# Fitting a nanobody to a bacterial MPN domain-containing protein

The chemical problem at this site was a mixed surface. Helices, a strand and loops placed charged, polar and nonpolar groups close together, so a binder had to cover greasy patches without burying polar groups that lacked a partner.

The target was a bacterial MPN domain-containing protein, possibly just one domain of it: MKELPLSERPYEKCLRYGPEALSDSELLAVVIRTGSRGEKAVDLARKVLGSLPQKNLGGLFQVSLKQLQEIRGIGKVKAVQLKCMAEFTKRMVRCSMPLEQLKCSEPEQVAAYYCQQMRFLETEQVLLLVLDGKNAVIQEIVISNGSFNASVASPREIFYNALKHRAVSILLLHNHPSGDPSPSREDMLLTKRIRDVGQMIGIELVDHIVIGDNRYTSFRESGYL

The binder started as this nanobody: QVQLQESGGGLVQAGGSLRLSCAASGRTDSIQNVGWFRQAPGKEREFVAAIGVRIGKTKYVDSVKGRFTISRDNSKNTVYLEMNSLKPEDTAVYYCGALKTYPLNPGDESLYEYWGQGTQVTVSS

Structure prediction before any mutation:
């Protein structure tokens, strides 16, 4: 069994080209550092990814310590390392970008903030962000722990909460548990209706952001608003 | 239902330049992000550069910053990669990938939904 050339080893590749150049397998390999008996770290990392829900890094939030240990080459130590890495990710997001500092005019930033939190949800959740005149979040309100639809996320319910909390403007969020953030026809129609009501009463819908698996759709950036 | 076609590859001497094209056809109005990746023989595909088609935001791997430029022409549904100051280590098959949504990490190849067949770039010393 031959070692990879130095420039292809995940650690050396990161030093030369930066962490953005690493695949998910290579990134995991750097973290776990060693493989199992007769196995390179990269190959073990591929096994871990292939065993995760959705077969991507986000699955680390869903898998248990026991489930990780069922992977050949992952014992108690490596399973703990992987779960702690997921926990570090959560805490780093919370610490480095507090909700008060979130710039709702920047859809990528909003998506990054909420993606990790909403990935733990097995069902759709609809969030309303109440914004001030600087597009800063005043209040975060769960409108629904279910699908984004007219009976749950009605203009009445949304604007009741917006008015109650003195919104200057609002932003809607919801997740697709499938991981695909492409809006449905119902998403499109309901969003248009909410925008139209907001225009009538002077509370602008700044954006609607659909959260998927490390991907998002911004209605504003996509030209749907 | 999106098809991607790369072109513009070839053989070039070190220090030379090439311009790659990634032409999209089909339901191209749904594409939000295009990325260039490259794969040398026996190696994993690695990220090179990406561009948000509608908003124009770009990202580059450090090894190509200042040498490569990604750009778009939305009227032609085409993304370009202008490669200058080419080195033998840039030798690879270059693939373009596309997404209907915005990736949080444009270097994560697993997020890309559509791929071209690739174009060979060979840089001789």
């Amino acid at each position: 069994m031959k070692e990879l050339p130095l420039s292809e080893r995940p650690y050396e590749k990161c030093l030369r080209y930066g962490p953005e150049a690493l695949s998910d397998s290579e990134l995991l390999a750097v973290v776990i550092r060693t493989g199992s008996r007769g196995e390179k770290a990269v190959d073990l990392a591929r096994k871990v990814l292939g065993s995760l829900p959705q077969k991507n890094l986000g699955g680390l939030f869903q898998v248990s310590l026991k489930q990780l240990q069922e992977i050949r080459g992952i014992g108690k130590v490596k399973a703990v390392q992987l779960k702690c890495m997921a926990e570090f990710t959560k805490r780093m997001v919370r610490c480095s970008m507090p909700l008060e500092q979130l710039k709702c005019s920047e859809p990528e930033q909003v998506a990054a903030y909420y993606c990790q939190q909403m990935r733990f949800l097995e069902t759709e959740q609809v969030l309303l962000l109440v914004l001030d005149g600087k597009n800063a979040v005043i209040q975060e309100i769960v409108i629904s722990n279910g699908s984004f639809n007219a009976s749950v996320a009605s203009p009445r319910e949304i604007f009741y909460n917006a008015l109650k909390h003195r919104a200057v403007s609002i932003l809607l969020l919801h997740n697709h548990p499938s991981g695909d953030p492409s809006p449905s026809r119902e998403d499109m129609l309901l969003t248009k209706r909410i925008r139209d009501v907001g225009q009538m009463i002077g509370i602008e819908l700044v954006d609607h952001i659909v959260i998927g698996d490390n991907r998002y759709t911004s209605f504003r950036e996509s030209g749907y608003l | 239902q999106v098809q991607l076609q790369e072109s513009g590859g070839g053989l070039v001497q070190a220090g030379g330049s090439l311009r790659l094209s990634c032409a999209a056809s089909g339901r191209t109005d749904s594409i939000q992000n295009v990325g260039w990746f490259r794969q040398a023989p026996g190696k994993e595909r690695e990220f090179v550069a990406a561009i948000g088609v509608r908003i124009g935001k770009t990202k580059y791997v450090d090894s190509v910053k200042g040498r490569f430029t990604i750009s778009r022409d939305n009227s032609k549904n085409t993304v370009y990669l202008e490669m200058n100051s080419l080195k033998p280590e840039d030798t690879a098959v270059y693939y373009c990938g596309a997404l209907k949504t915005y990736p949080l990490n444009p270097g994560d190849e697993s997020l890309y939904e559509y791929w071209g067949q690739g174009t060979q770039v060979t840089v001789s010393s």

Each candidate carried one swap made on the working design, meaning the best sequence up to that point. All structures and effects came from computation, not from experiment.

## L111W

Binder L111, in CDR3, became a bulkier tryptophan. The starting nanobody had no reliable placement on the target, so the leucine's partners were unknown. With L111W, the binder was expected to bind less tightly. Its placement stayed uncertain, leaving no contacts to explain the loss, and the swap was dropped.

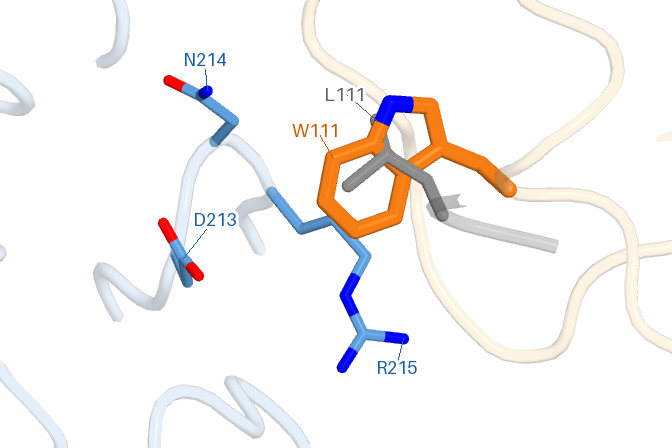
L111W near target D213, N214 and R215, with the old side chain gray, the new one orange and target residues blue. In every panel, a dashed line is a polar contact in that particular model; only those that persist from model to model count as bonds in the text.

## K57L

This swap removed the positive charge of binder K57, a CDR2 residue with no assignable contacts. The predicted effect of K57L on binding was negative. The candidate also lacked a dependable pose, so a role for the charge was only a guess. Lysine stayed.

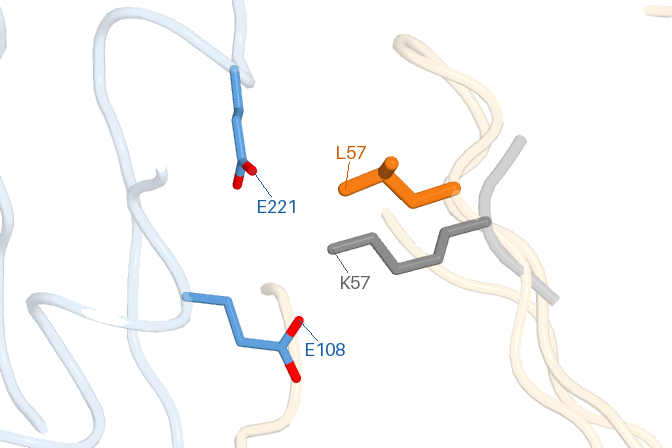
K57L with target E108 and E221.

## L104W

Binder L104 in CDR3, its partners likewise unknown, became tryptophan. Against the working design, the computed outcome was negative for binding. The model was too uncertain to show whether bulk was the cause, and leucine was kept.

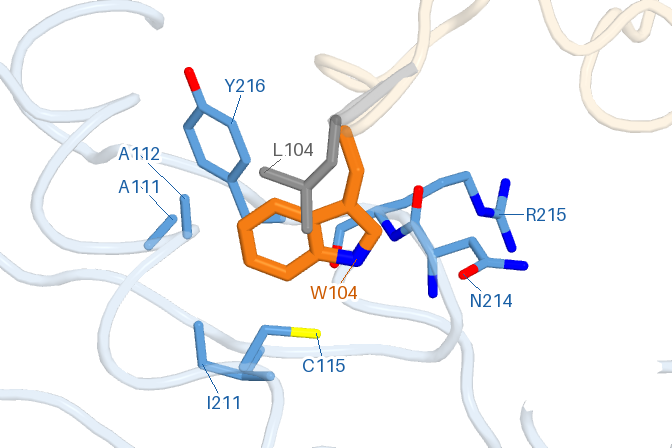
L104W among target A111, A112, C115, N214 and Y216.

## L111T

Binder L111, still without defined contacts, became a small, polar threonine. Carrying L111T, the modelled complex appeared less stable than the working design's. No trustworthy pose emerged, but losses with both a larger and a smaller residue suggested that leucine's size and shape suited the position. It stayed.

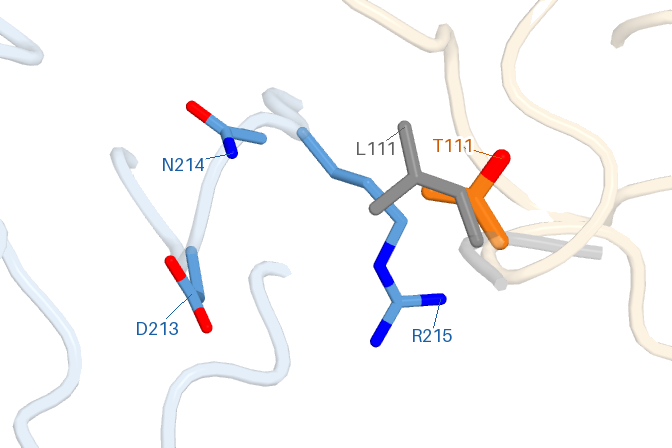
L111T with target D213, N214 and R215.

## G107Y

Tyrosine replaced binder G107, a CDR3 residue with no side chain and no known partners. Computationally, this candidate bound comparably to the working design. The added ring brought no reliable interface, and the starting sequence remained in place.

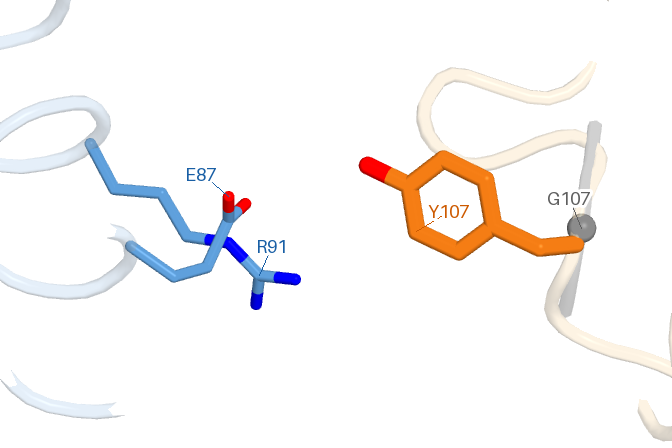
G107Y near target E87 and R91, with the old binder laid onto the new pose.

## Y102H

Binder Y102 in CDR3, also without assignable contacts, became histidine. With Y102H, the binder was expected to bind more tightly, and this became the working design.

A credible pose now appeared. H102 made a backbone-to-backbone hydrogen bond with target Y216 and a further hydrogen bond to that residue's backbone, while resting against Y216, T217 and E221. The smaller ring may have let CDR3 approach the target strand closely enough to pair with it.

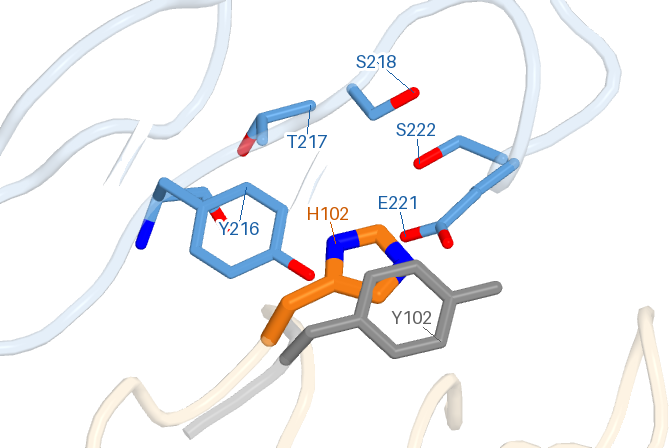
Y102H with target Y216, T217 and E221.

## T101I

Binder T101 in CDR3 sat against target loop residue P181 and was swapped for isoleucine. The predicted effect on binding was strongly negative, and the pose became unreliable. Isoleucine keeps threonine's branching but trades the hydroxyl for a larger nonpolar group, so crowding or lost polarity may have been responsible. Threonine stayed.

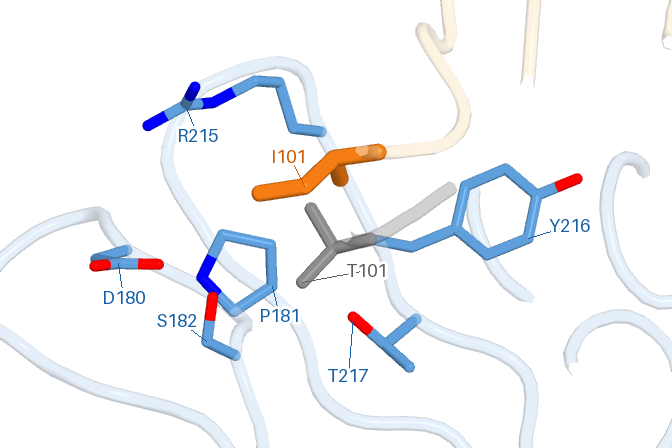
T101I with target D180, P181 and S182.

## K57R

Binder K57, now in a salt bridge with target E108, became arginine. Against the working design, the computed outcome was flat for binding. R57 lay against E108 and bridged to both E108 and E221, while binder H102 gained contact with target S222. Given the earlier loss with leucine, positive charge probably mattered more than which residue supplied it. Lysine was retained.

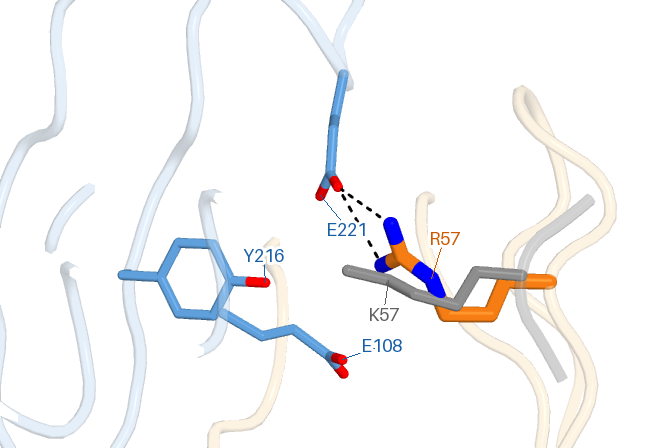
K57R with target E108, Y216 and E221.

## L104D

Aspartate replaced binder L104, which nestled among target A111, A112, C115, N214 and Y216 and shared a backbone hydrogen bond with N214. Carrying L104D, the modelled complex appeared far less stable than the working design's, and its pose was no longer dependable. Burying a carboxylate in that largely nonpolar pocket was probably costly. Tryptophan had also lost, suggesting a need for a medium-sized hydrophobe, and leucine stayed.

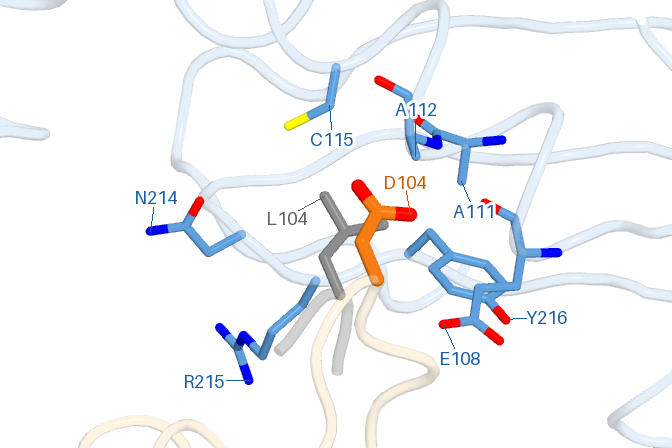
L104D laid onto the earlier design's pose, with target A111, A112, C115, N214 and Y216.

## T101L

Binder T101, the neighbor of target P181, became leucine. Computationally, this candidate bound unfavorably compared with the working design and was discarded. The loss was smaller than with isoleucine, but the placement again became uncertain. Both results pointed toward a small or polar residue here, without separating those properties.

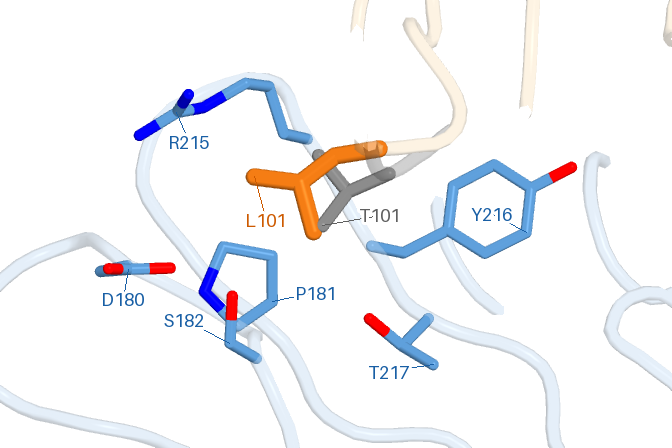
T101L with target D180, P181 and S182.

## H102L

Leucine replaced binder H102, which hydrogen-bonded to target Y216 and touched Y216, T217 and E221. With H102L, the binder was expected to bind about as tightly.

L102 kept the backbone pairing and the contacts with Y216 and E221. The extra hydrogen bond and the T217 contact went, as did binder Q32's contact with target S222. Histidine's particular chemistry therefore seemed dispensable, and being smaller than tyrosine may have been what counted. The working design kept histidine.

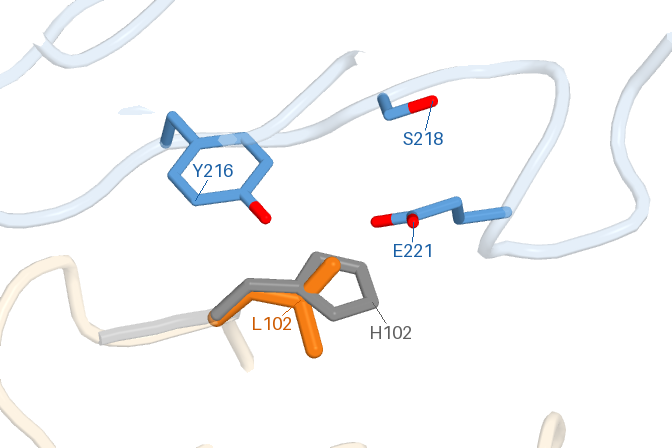
H102L near target Y216, S218 and E221, with the old binder laid onto the new pose.

## R54Y

Binder R54 in CDR2 touched target S222 and was swapped for tyrosine. The predicted effect of R54Y on binding was positive, and it joined Y102H in the working design. Y54 spread across target E221, S222 and G223, and binder H102 gained contact with S222. A flat ring plausibly covered this helix end better than a flexible, charged chain.

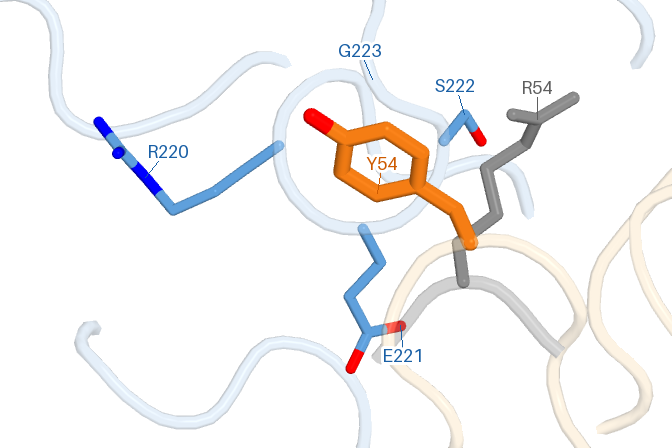
R54Y with target R220, E221, S222 and G223.

## N105Q

Binder N105 in CDR3, which had no persistent contact with the target, was lengthened to glutamine. Against the working design, the computed outcome was negative for binding. Q105 only grazed target N214, which did not explain the loss. Asparagine, which stayed, may have supported the loop's shape.

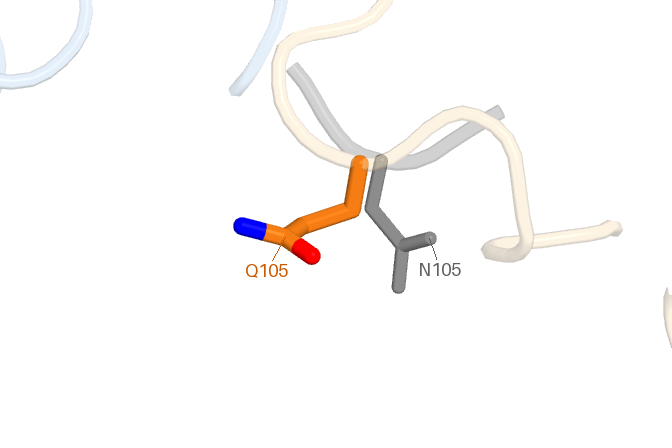
N105Q, with no target residue close enough to be drawn.

## G52W

Binder G52 in CDR2 made no lasting target contact and became tryptophan. Carrying G52W, the modelled complex appeared far more stable than the working design's, and the swap was carried forward.

W52 hydrogen-bonded to target Y216 and E221 and lay against E221. Binder H102 also adjusted, picking up contact with target T217, trading its packing against S222 for a hydrogen bond, and losing its extra bond to the Y216 backbone. The indole probably filled space that glycine had left empty while satisfying nearby polar groups.

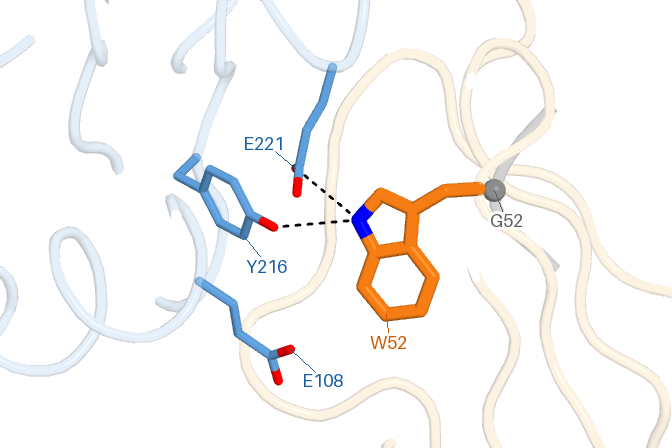
G52W with target E108, Y216 and E221.

## Q32W

Tryptophan replaced binder Q32 in CDR1, which touched target S222 and hydrogen-bonded to Y224. Computationally, this candidate bound very unfavorably compared with the working design. W32 touched both residues but lacked the hydrogen bond, and binder W52 no longer lay against target E221. The bulky ring likely cost a polar interaction and disturbed CDR2's fit, so glutamine stayed.

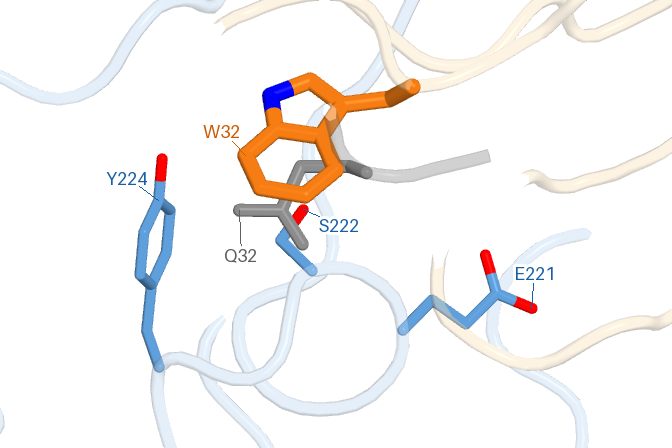
Q32W with target E221, S222 and Y224.

## The resulting design

The best design combined Y102H, R54Y and G52W. It had a confidently modelled interface and was predicted to bind far better than the start.

Its sequence was: QVQLQESGGGLVQAGGSLRLSCAASGRTDSIQNVGWFRQAPGKEREFVAAIWVYIGKTKYVDSVKGRFTISRDNSKNTVYLEMNSLKPEDTAVYYCGALKTHPLNPGDESLYEYWGQGTQVTVSS

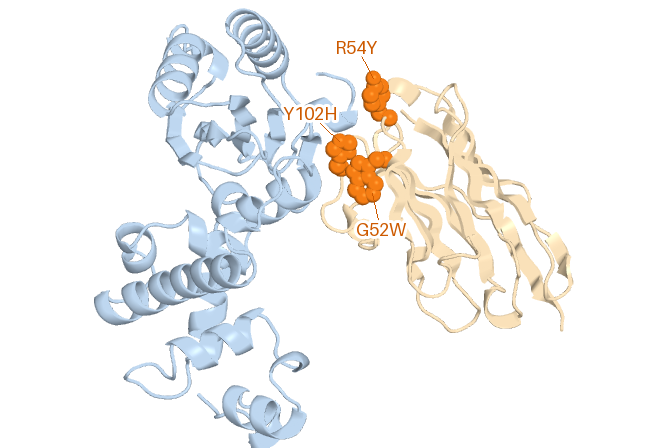
The whole final complex, with the target pale blue, the binder pale orange and side chains that differ from the start as orange spheres.

## What this target wants from a binder

The predictions favored a CDR3 whose backbone paired with target N214 and Y216. That went with a medium-sized hydrophobe at binder position 104, histidine or leucine rather than tyrosine at 102, and a small, polar threonine at 101 beside target P181 and S182. Binder L111 rested against target N214 and R215, and binder E113 formed a salt bridge with R215, although E113 was never varied.

In CDR2, they favored aromatics at 52 and 54 around target E221, plus a positive charge at 57 facing target E108 and E221. In CDR1, they favored glutamine at 32, hydrogen-bonded to target Y224.

They disfavored tryptophan at binder positions 32, 104 and 111, aspartate at 104, larger hydrophobes at 101, leucine at 57, threonine at 111 and glutamine at 105. Tryptophan was predicted to help only at 52, where it apparently had both room and polar partners.